# A helical minibinder on the acidic helix and strands of a Clostridiaceae HMA domain

## The surface and its chemistry

The target is an HMA domain-containing protein from Clostridiaceae, and the sequence below may be only one domain of it. The site sets two kinds of chemistry side by side. A helix presents acidic side chains with a few greasy ones between them, while neighboring strands offer small hydrophobic and polar residues plus a lysine. A loop joins the two regions and exposes backbone that can hydrogen-bond. A binder has to answer the charge, the grease and the bare backbone at once.

Target sequence: MKSSIKIIGMKTSEDIKKIKNAVASNTGVVACEINKEKGEVSIIYDDYFSKLDKIIDSIELLGYTVV

Starting binder, a 94-residue minibinder: NLKIRKEYYRFLNQLFNIIREFFKTKDPKRAENALKRLFRQIKKFVSNSKKLQKLAEKYEKELKKLLYEEDDIEELLKKAEKKLSEIIDKLEKQ

Folding the sequences together gives this model.
């Protein structure tokens, strides 16, 4: 599965690092690519192990907003 | 209680960001999905109170309806803040 999400509040390199780590902590995530300028994150994952909503929960628990 | 207040401000910030992004993009489906996720987290946060879980469910539905009915962003922000604060204030009094 490949999904793209929009994140509000991702402004700094530290934000990017935190978001990558949160995404990678979900079982079945293969890759995470971030476009800082657009506030977009592309995630490649096996949805047998993790659903997109659960991966998004990991980001939102850090205080970011996903739309 | 510091933990409850910290979570309240996190939820409030996320709620406001959802509403502001909705008015920018005019995309109600993205806003509804984001509200669904936010209120799922709020329900987990008040999981020890079935009454507060039902209140959160009621307010999620009301906010989704308001996305289509309310064209004043400041009024929608005010109504959303009032609903969230009511849930959290009641949690603190338990």
């Amino acid at each position: 599965m490949k999904s793209s999400i929009k994140i509000i509040g991702m402004k700094t390199s530290e934000d990017i690092k935190k978001i990558k780590n949160a995404v990678a902590s979900n079982t079945g995530v293969v890759a995470c690519e971030i476009n800082k300028e657009k506030g977009e994150v592309s995630i490649i994952y096996d949805d047998y192990f993790s659903k997109l909503d659960k991966i998004i929960d990991s980001i939102e628990l850090l205080g970011y907003t996903v739309v | 209680n510091l933990k409850i207040r910290k979570e309240y401000y996190r939820f409030l910030n996320q709620l406001f960001n959802i509403i502001r992004e909705f008015f920018k993009t005019k995309d109600p489906k993205r806003a509804e999905n984001a509200l669904k996720r936010l209120f799922r987290q709020i329900k987990k946060f008040v999981s020890n109170s079935k009454k507060l879980q039902k209140l959160a469910e009621k307010y999620e539905k009301e906010l989704k309806k308001l996305l289509y009915e309310e064209d004043d962003i400041e009024e929608l922000l005010k109504k959303a803040e009032k609903k969230l604060s009511e849930i959290i204030d009641k949690l603190e009094k338990q």

All structures here are models, and each verdict on binding is a computed one, drawn from how a structure prediction model rates the interface.

On the target, the acidic helix carries Asp53, Ile56, Asp57, Glu60 and Leu61, the loop holds Gly63 and Tyr64, and the strands contribute Ser4, Lys6, Ile8, Thr65, Val66 and Val67. The starting binder meets them with two helices. Helix 1 supplies Arg10, Gln14, Asn17 and Glu21; helix 2 supplies Arg37, Arg40 and Gln41. This design is the first baseline.

## Glu60 on the helix, Lys6 and Val67 on the strands

The first round puts arginine in place of Gln41, on binder helix 2. Predicted affinity is essentially unchanged, and the baseline stays. Gln41 hydrogen-bonds to the target's Glu60; Arg41 forms a salt bridge with it instead. Elsewhere, however, binder Arg10 loses its hydrogen bond to the backbone of Glu60 and its contact with Leu61, and Arg40 loses its salt bridge with Asp53. These losses probably offset the new charge pairing.

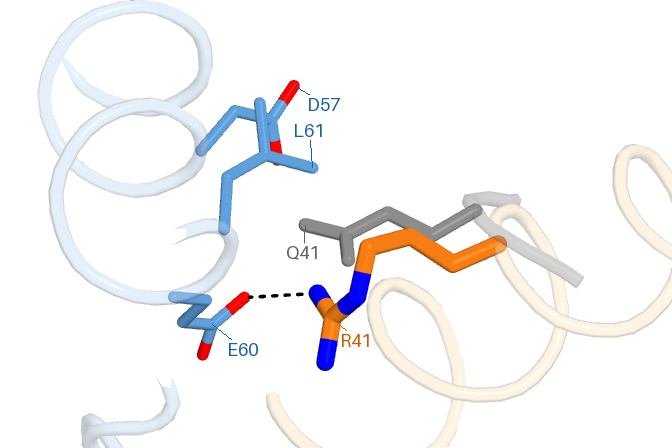
Arginine in place of binder Gln41, with the old side chain in gray, the new one in orange and the target's Asp57, Glu60 and Leu61 in blue. In every panel, a dashed line is a polar contact in that particular model; only those that persist from model to model count as bonds in the text.

The next round pairs isoleucine in place of Glu21, on helix 1, with lysine in place of Arg30, on helix 2. The pair is predicted to bind worse, so the baseline is kept. Glu21 forms a salt bridge with the target's Lys6 and lies against Val67, while Arg30 only grazes those two residues. Neither replacement has a dependable predicted position, so the contacts do not explain the drop or divide it between the two.

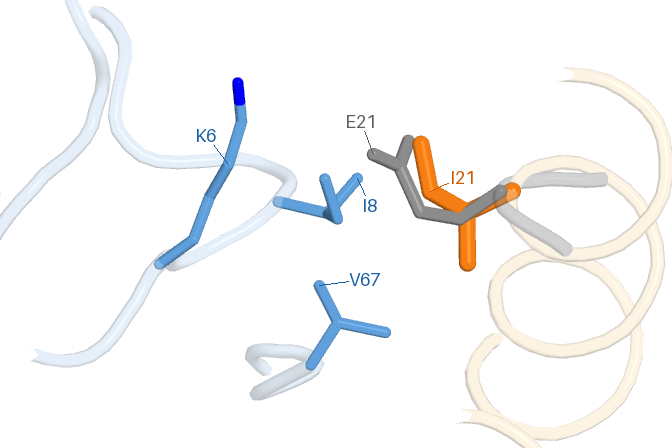
Isoleucine in place of binder Glu21, near the target's Lys6, Ile8 and Val67.

## Ile8 and Thr65, and the reach of helix 2

This round combines aspartate in place of Asn17, on helix 1, with phenylalanine in place of Ile88, on helix 4. The combination is computed to be favorable and becomes the new baseline. Asp17 keeps everything Asn17 has, touching the target's Ile8 and Thr65 and hydrogen-bonding to Thr65. Position 88 has no lasting target contact before or after. Arg10 even loses Leu61, and Arg40 loses Asp53. The contacts therefore leave the gain unexplained, and credit cannot be assigned to either substitution.

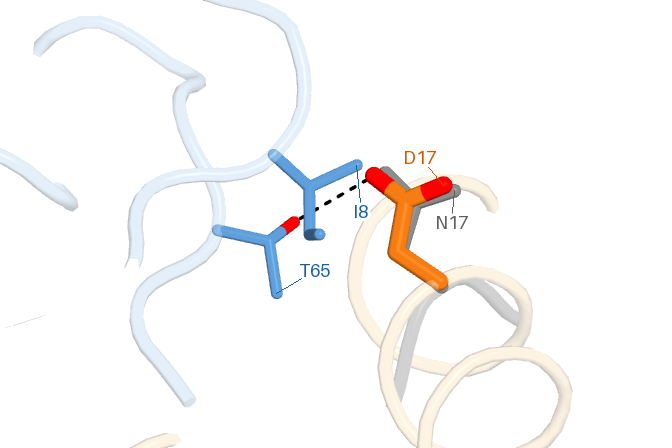
Aspartate in place of binder Asn17, beside the target's Ile8 and Thr65.

Isoleucine in place of Leu38, on helix 2, comes together with lysine in place of Leu77, on helix 4. Predicted affinity is higher again, and both changes enter the baseline. Leu38 has no stable contact with the target, and Ile38 merely brushes Glu60. Position 77 does not touch the target in either form. So slight a contact hardly accounts for the improvement, which belongs to the pair.

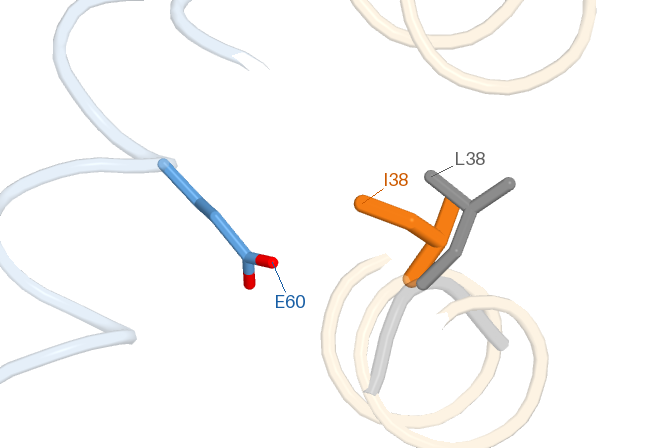
Isoleucine in place of binder Leu38, near the target's Glu60.

## Between Glu60 and Val66

Here the only substitution is methionine in place of Arg37, on helix 2. The calculation strongly disfavors it, and the baseline stands. Arg37 does several jobs: it lies against the target's Ile56 and Glu60, forms a salt bridge with Glu60 and hydrogen-bonds to the backbone of Val66. Met37 gets no reliable placement. Methionine is greasy enough for Ile56, but it has no charge to offer Glu60, which likely explains much of the loss.

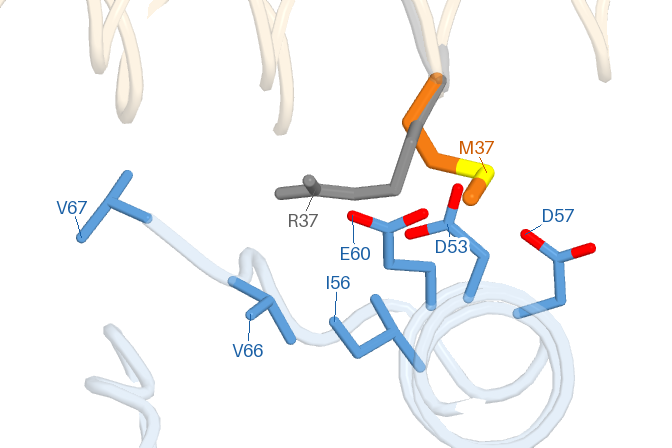
Methionine in place of binder Arg37, laid onto the earlier design's pose, with the target's Asp53, Ile56, Asp57, Glu60, Val66 and Val67.

Two further helix 2 positions change in the following round, with glycine in place of Lys36 and arginine in place of Lys43. The pair makes no real difference to predicted affinity, so the baseline does not move. None of the four side chains, old or new, makes steady contact with the target. The one shift is that binder Ile18 now rests against the target's Thr65. The flat result is in keeping with positions that lie outside the interface.

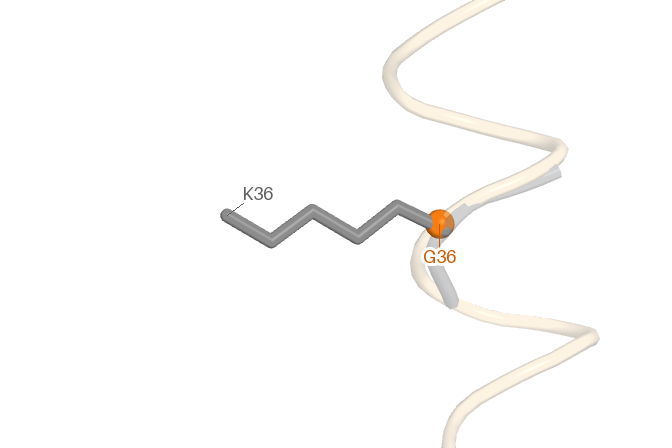
Glycine in place of binder Lys36, with no target residue close enough to be drawn.

## Thr65 and Val67 on the strands

Position 17 returns, now with serine in place of Asp17 as the sole change. Predicted affinity is much lower, and Asp17 remains in the baseline. Serine still touches the target's Thr65 but loses both the hydrogen bond to it and the contact with Ile8. Gln14 picks up a contact with Gly63, which does not make up for this. Serine is shorter than aspartate and uncharged, a plausible reason for the loss.

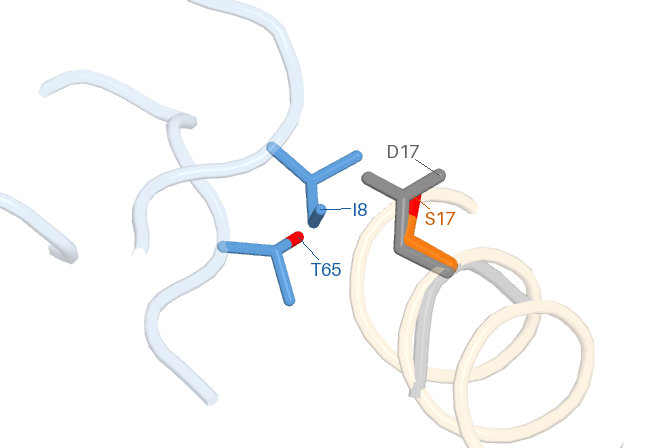
Serine in place of binder Asp17, beside the target's Ile8 and Thr65.

Lysine in place of Arg30, on helix 2, is joined by valine in place of Leu63, on helix 3. This pair is computed to be neither favorable nor unfavorable, and the baseline carries on. In the current model Arg30 hydrogen-bonds to the backbone of the target's Val67, and Lys30 makes no steady contact. Position 63 has none in either form. That hydrogen bond seems to contribute little here.

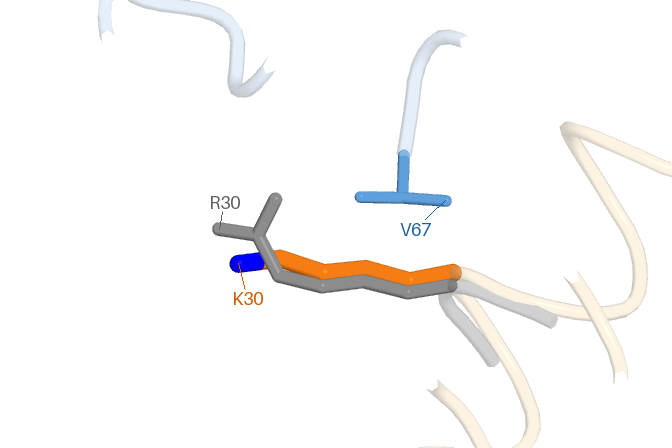
Lysine in place of binder Arg30, near the target's Val67.

## The loop at Gly63 and the strands beside it

Methionine in place of Arg10, on helix 1, is tried with glutamate in place of Ile73, on helix 4. The pair is predicted to bind worse, and the baseline holds. Arg10 hydrogen-bonds to the backbone of the target's Glu60 and lies against Leu61 and Gly63; Met10 keeps only Gly63. Gln41 also loses its hydrogen bond to Glu60. Methionine's side chain cannot replace arginine's hydrogen bond, a likely factor, although position 73, which has no target contact, changes as well.

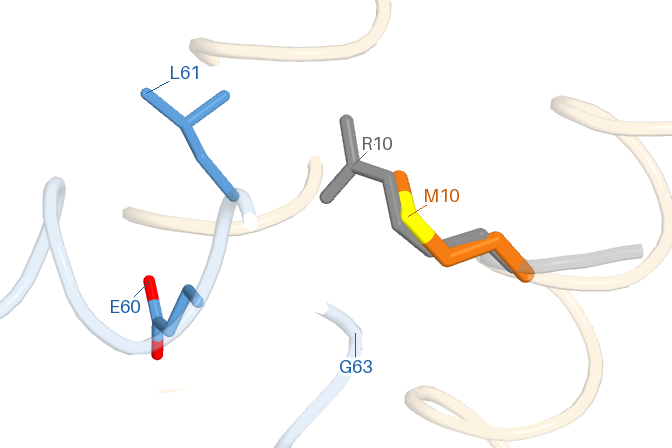
Methionine in place of binder Arg10, near the target's Glu60, Leu61 and Gly63.

The next pair is tyrosine in place of Asn13, on helix 1, and isoleucine in place of Ala34, on helix 2. The calculation disfavors it heavily, and neither change is kept. Asn13 just grazes the target's Thr65, and Ala34 has similarly light contact with Val66 and Val67. Neither new side chain settles into a trustworthy position. Both are larger than the ones they replace, so crowding is a reasonable suspicion, but the round cannot say at which position.

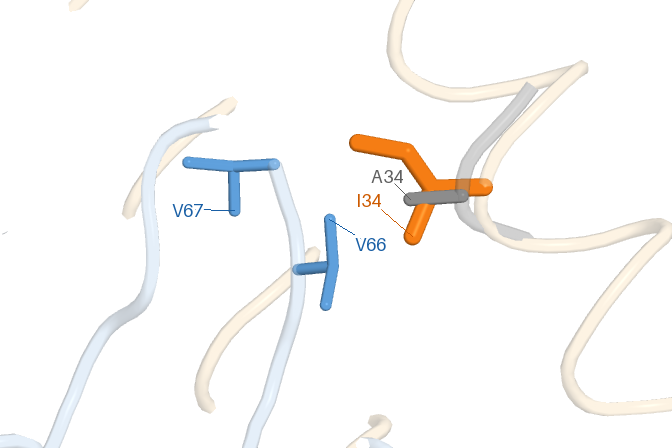
Isoleucine in place of binder Ala34, near the target's Val66 and Val67.

On helix 1, leucine in place of Ile18 accompanies serine in place of Glu21. Together they are predicted to bind far worse, and the baseline is unchanged. Leu18 has the same faint contact with the target's Thr65 and Val67 as Ile18. Ser21 still touches Val67 but gives up the salt bridge with Lys6, and Gln41 loses its hydrogen bond to Glu60. Serine is both small and uncharged, which probably leaves this patch poorly filled, though the pair is not separated.

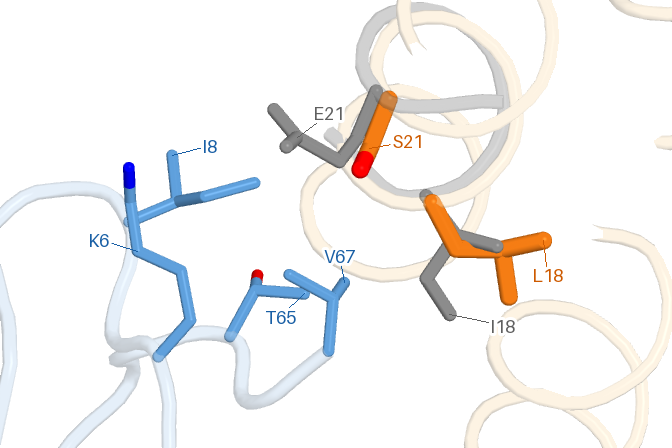
Serine in place of binder Glu21 and leucine in place of Ile18, near the target's Lys6, Ile8, Thr65 and Val67.

Isoleucine in place of Arg10 is then paired with lysine in place of Tyr68, on helix 3. Predicted affinity falls sharply, and Arg10 stays in the baseline. Ile10 loses the hydrogen bond to the backbone of the target's Glu60 and the contact with Leu61, keeping a faint touch on Gly63. Gln41 again loses Glu60. Isoleucine is shorter than arginine and has no polar group to offer, which fits the result; position 68 makes no steady target contact in either form.

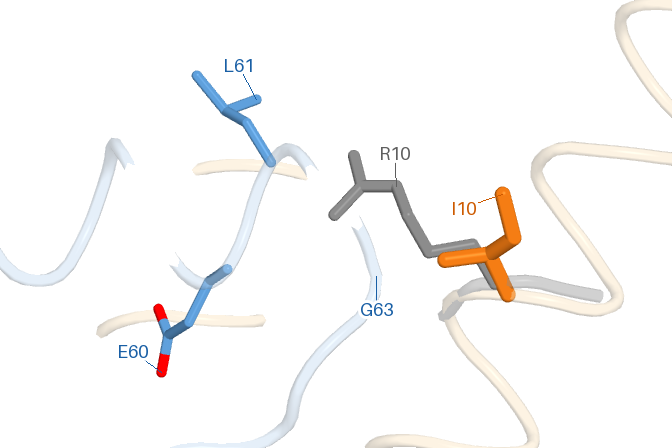
Isoleucine in place of binder Arg10, near the target's Glu60, Leu61 and Gly63.

## Tyr64, Thr65 and back to Glu60

Arginine in place of Gln14 and asparagine in place of Asp17 change helix 1 together. This round is computed to be strongly unfavorable, and the baseline remains. Gln14 hydrogen-bonds to the backbone of the target's Glu60 and Tyr64, while Asp17 holds Ile8 and Thr65. Neither replacement is placed with confidence. Arginine is larger than glutamine and charged, so it may not fit the same spot, but how much each change costs is unknown.

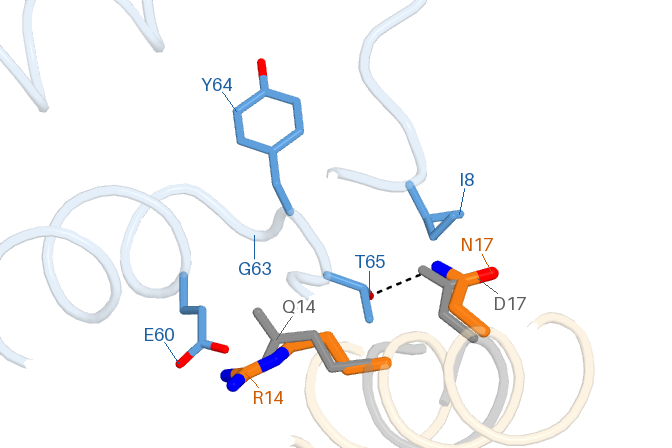
Arginine in place of binder Gln14 and asparagine in place of Asp17, near the target's Ile8, Glu60, Gly63, Tyr64 and Thr65.

Arginine in place of Ile18, on helix 1, is tested alongside phenylalanine in place of Gln41, on helix 2. The pair is predicted to bind much worse, and the baseline is retained. Ile18 lightly touches the target's Thr65 and Val67, and Gln41 hydrogen-bonds to Glu60. Neither new side chain has a clear position. Phenylalanine cannot form that side-chain hydrogen bond, a probable part of the loss, with the charge at position 18 a second candidate.

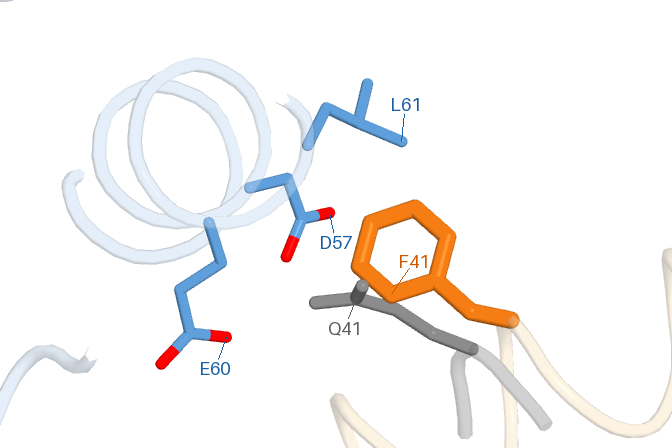
Phenylalanine in place of binder Gln41, near the target's Asp57, Glu60 and Leu61.

## Ile8 and Val67, then the acidic helix

Tyrosine in place of Glu21, on helix 1, is the only change this time. The calculation favors it, and Tyr21 joins the baseline. The salt bridge with the target's Lys6 disappears, and the new side chain lies against Ile8 and Val67 instead. Arg30 now also rests on Val67, and Arg40 regains its salt bridge with Asp53. A broad aromatic ring probably suits these two hydrophobic residues better than a charged side chain does.

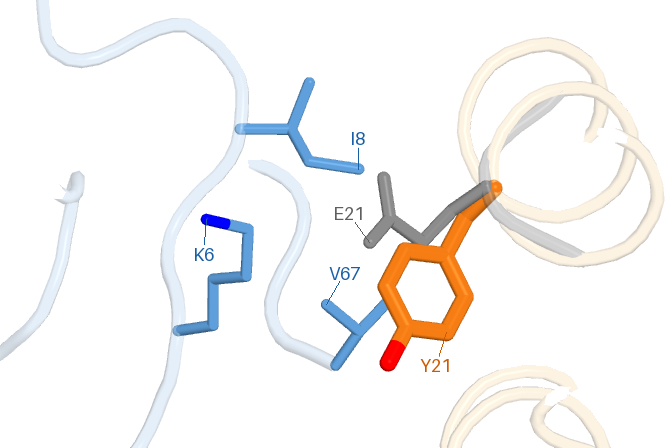
Tyrosine in place of binder Glu21, near the target's Lys6, Ile8 and Val67.

Valine in place of Arg37, on helix 2, is likewise tested alone. Predicted affinity is far lower, so the baseline keeps its arginine. The salt bridge with the target's Glu60, the hydrogen bond to the backbone of Val66 and the contact with Ile56 are all at stake, and Val37 has no dependable position. Like methionine, valine brings no charge to meet Glu60.

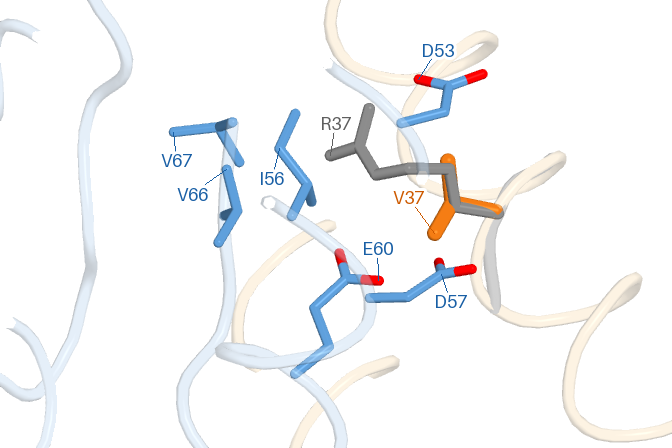
Valine in place of binder Arg37, laid onto the earlier design's pose, with the target's Asp53, Ile56, Asp57, Glu60, Val66 and Val67.

Glutamate in place of Arg10, on helix 1, is combined with histidine in place of Arg40, on helix 2. The calculation disfavors the pair by a wide margin, and the baseline stays. Arg40 forms salt bridges with the target's Asp53 and Asp57, and Arg10 sits near Glu60. Neither new side chain is confidently placed. The pair removes positive charge and adds a negative one beside an acidic helix, so repulsion is a likely contributor.

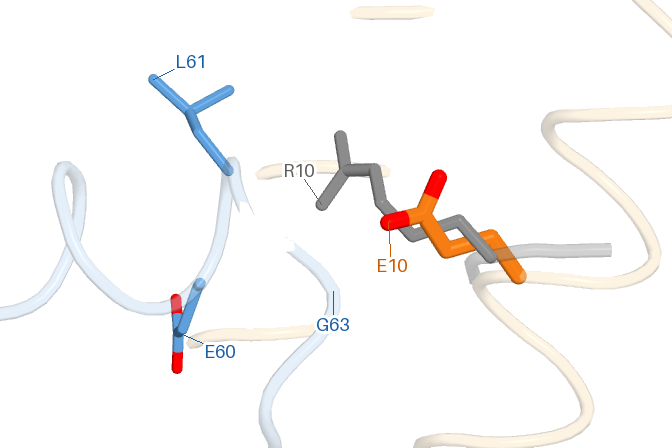
Glutamate in place of binder Arg10, near the target's Glu60, Leu61 and Gly63.

Methionine in place of Arg10 comes back, this time with asparagine in place of Lys93, on helix 4. Predicted affinity is lower, and the baseline is left as it was. Met10 again keeps only the target's Gly63, while Arg40 loses Asp53 and Gln41 loses Glu60. Position 93 has no steady target contact in either form, so the missing polar group at position 10 is the likelier cause.

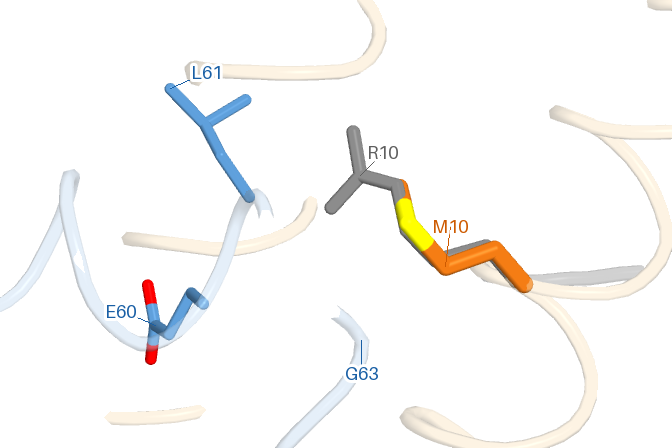
Methionine in place of binder Arg10, near the target's Glu60, Leu61 and Gly63.

## The best design

The best design is the baseline that includes Tyr21. It differs from the starting binder by Asp17, Tyr21, Ile38, Lys77 and Phe88, and its predicted affinity is far higher.

Final binder: NLKIRKEYYRFLNQLFDIIRYFFKTKDPKRAENALKRIFRQIKKFVSNSKKLQKLAEKYEKELKKLLYEEDDIEELKKKAEKKLSEIFDKLEKQ

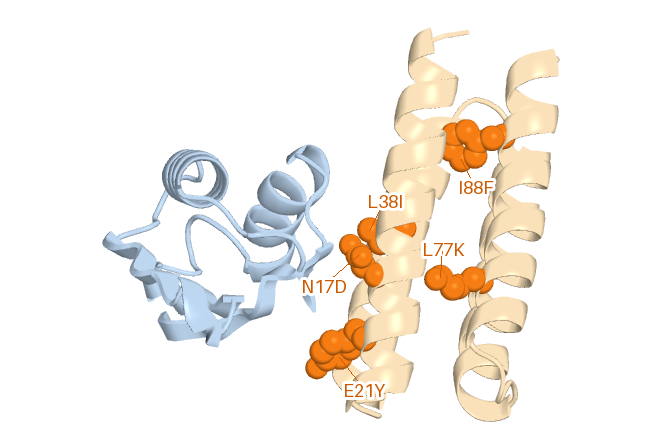
The whole final complex, with the target in pale blue, the binder in pale orange and the side chains that differ from the start as orange spheres.

## What this target wants from a binder

The predictions favor positive charge facing the target's acidic helix. Arg37 has the clearest support, since methionine and valine each fail there as single changes. Arg10 looks nearly as important: methionine, isoleucine and glutamate all score worse, though always with a companion change. Arg40 pairs with Asp53 and Asp57, but it is tested only alongside position 10. Position 41 seems to want a polar side chain able to engage Glu60, and glutamine and arginine score alike there.

Against the strands, the predictions favor a large aromatic at position 21, over Ile8 and Val67, and aspartate at position 17, beside Thr65. Tyrosine over glutamate and aspartate over serine are both single-change results; aspartate over asparagine rests on paired changes. Gln14 appears well matched to the exposed backbone of Glu60 and Tyr64, on the evidence of one paired round. Lysine seems an acceptable stand-in for Arg30.

What to avoid is greasy or acidic replacements for the arginines that face the acidic helix, and small side chains at positions 17 and 21. More tentatively, extra bulk at positions 13 and 34 and charge at position 18 also look risky. The gains that arrived with positions 38, 77 and 88 remain unexplained by contacts, and testing those substitutions singly would show which of them matter.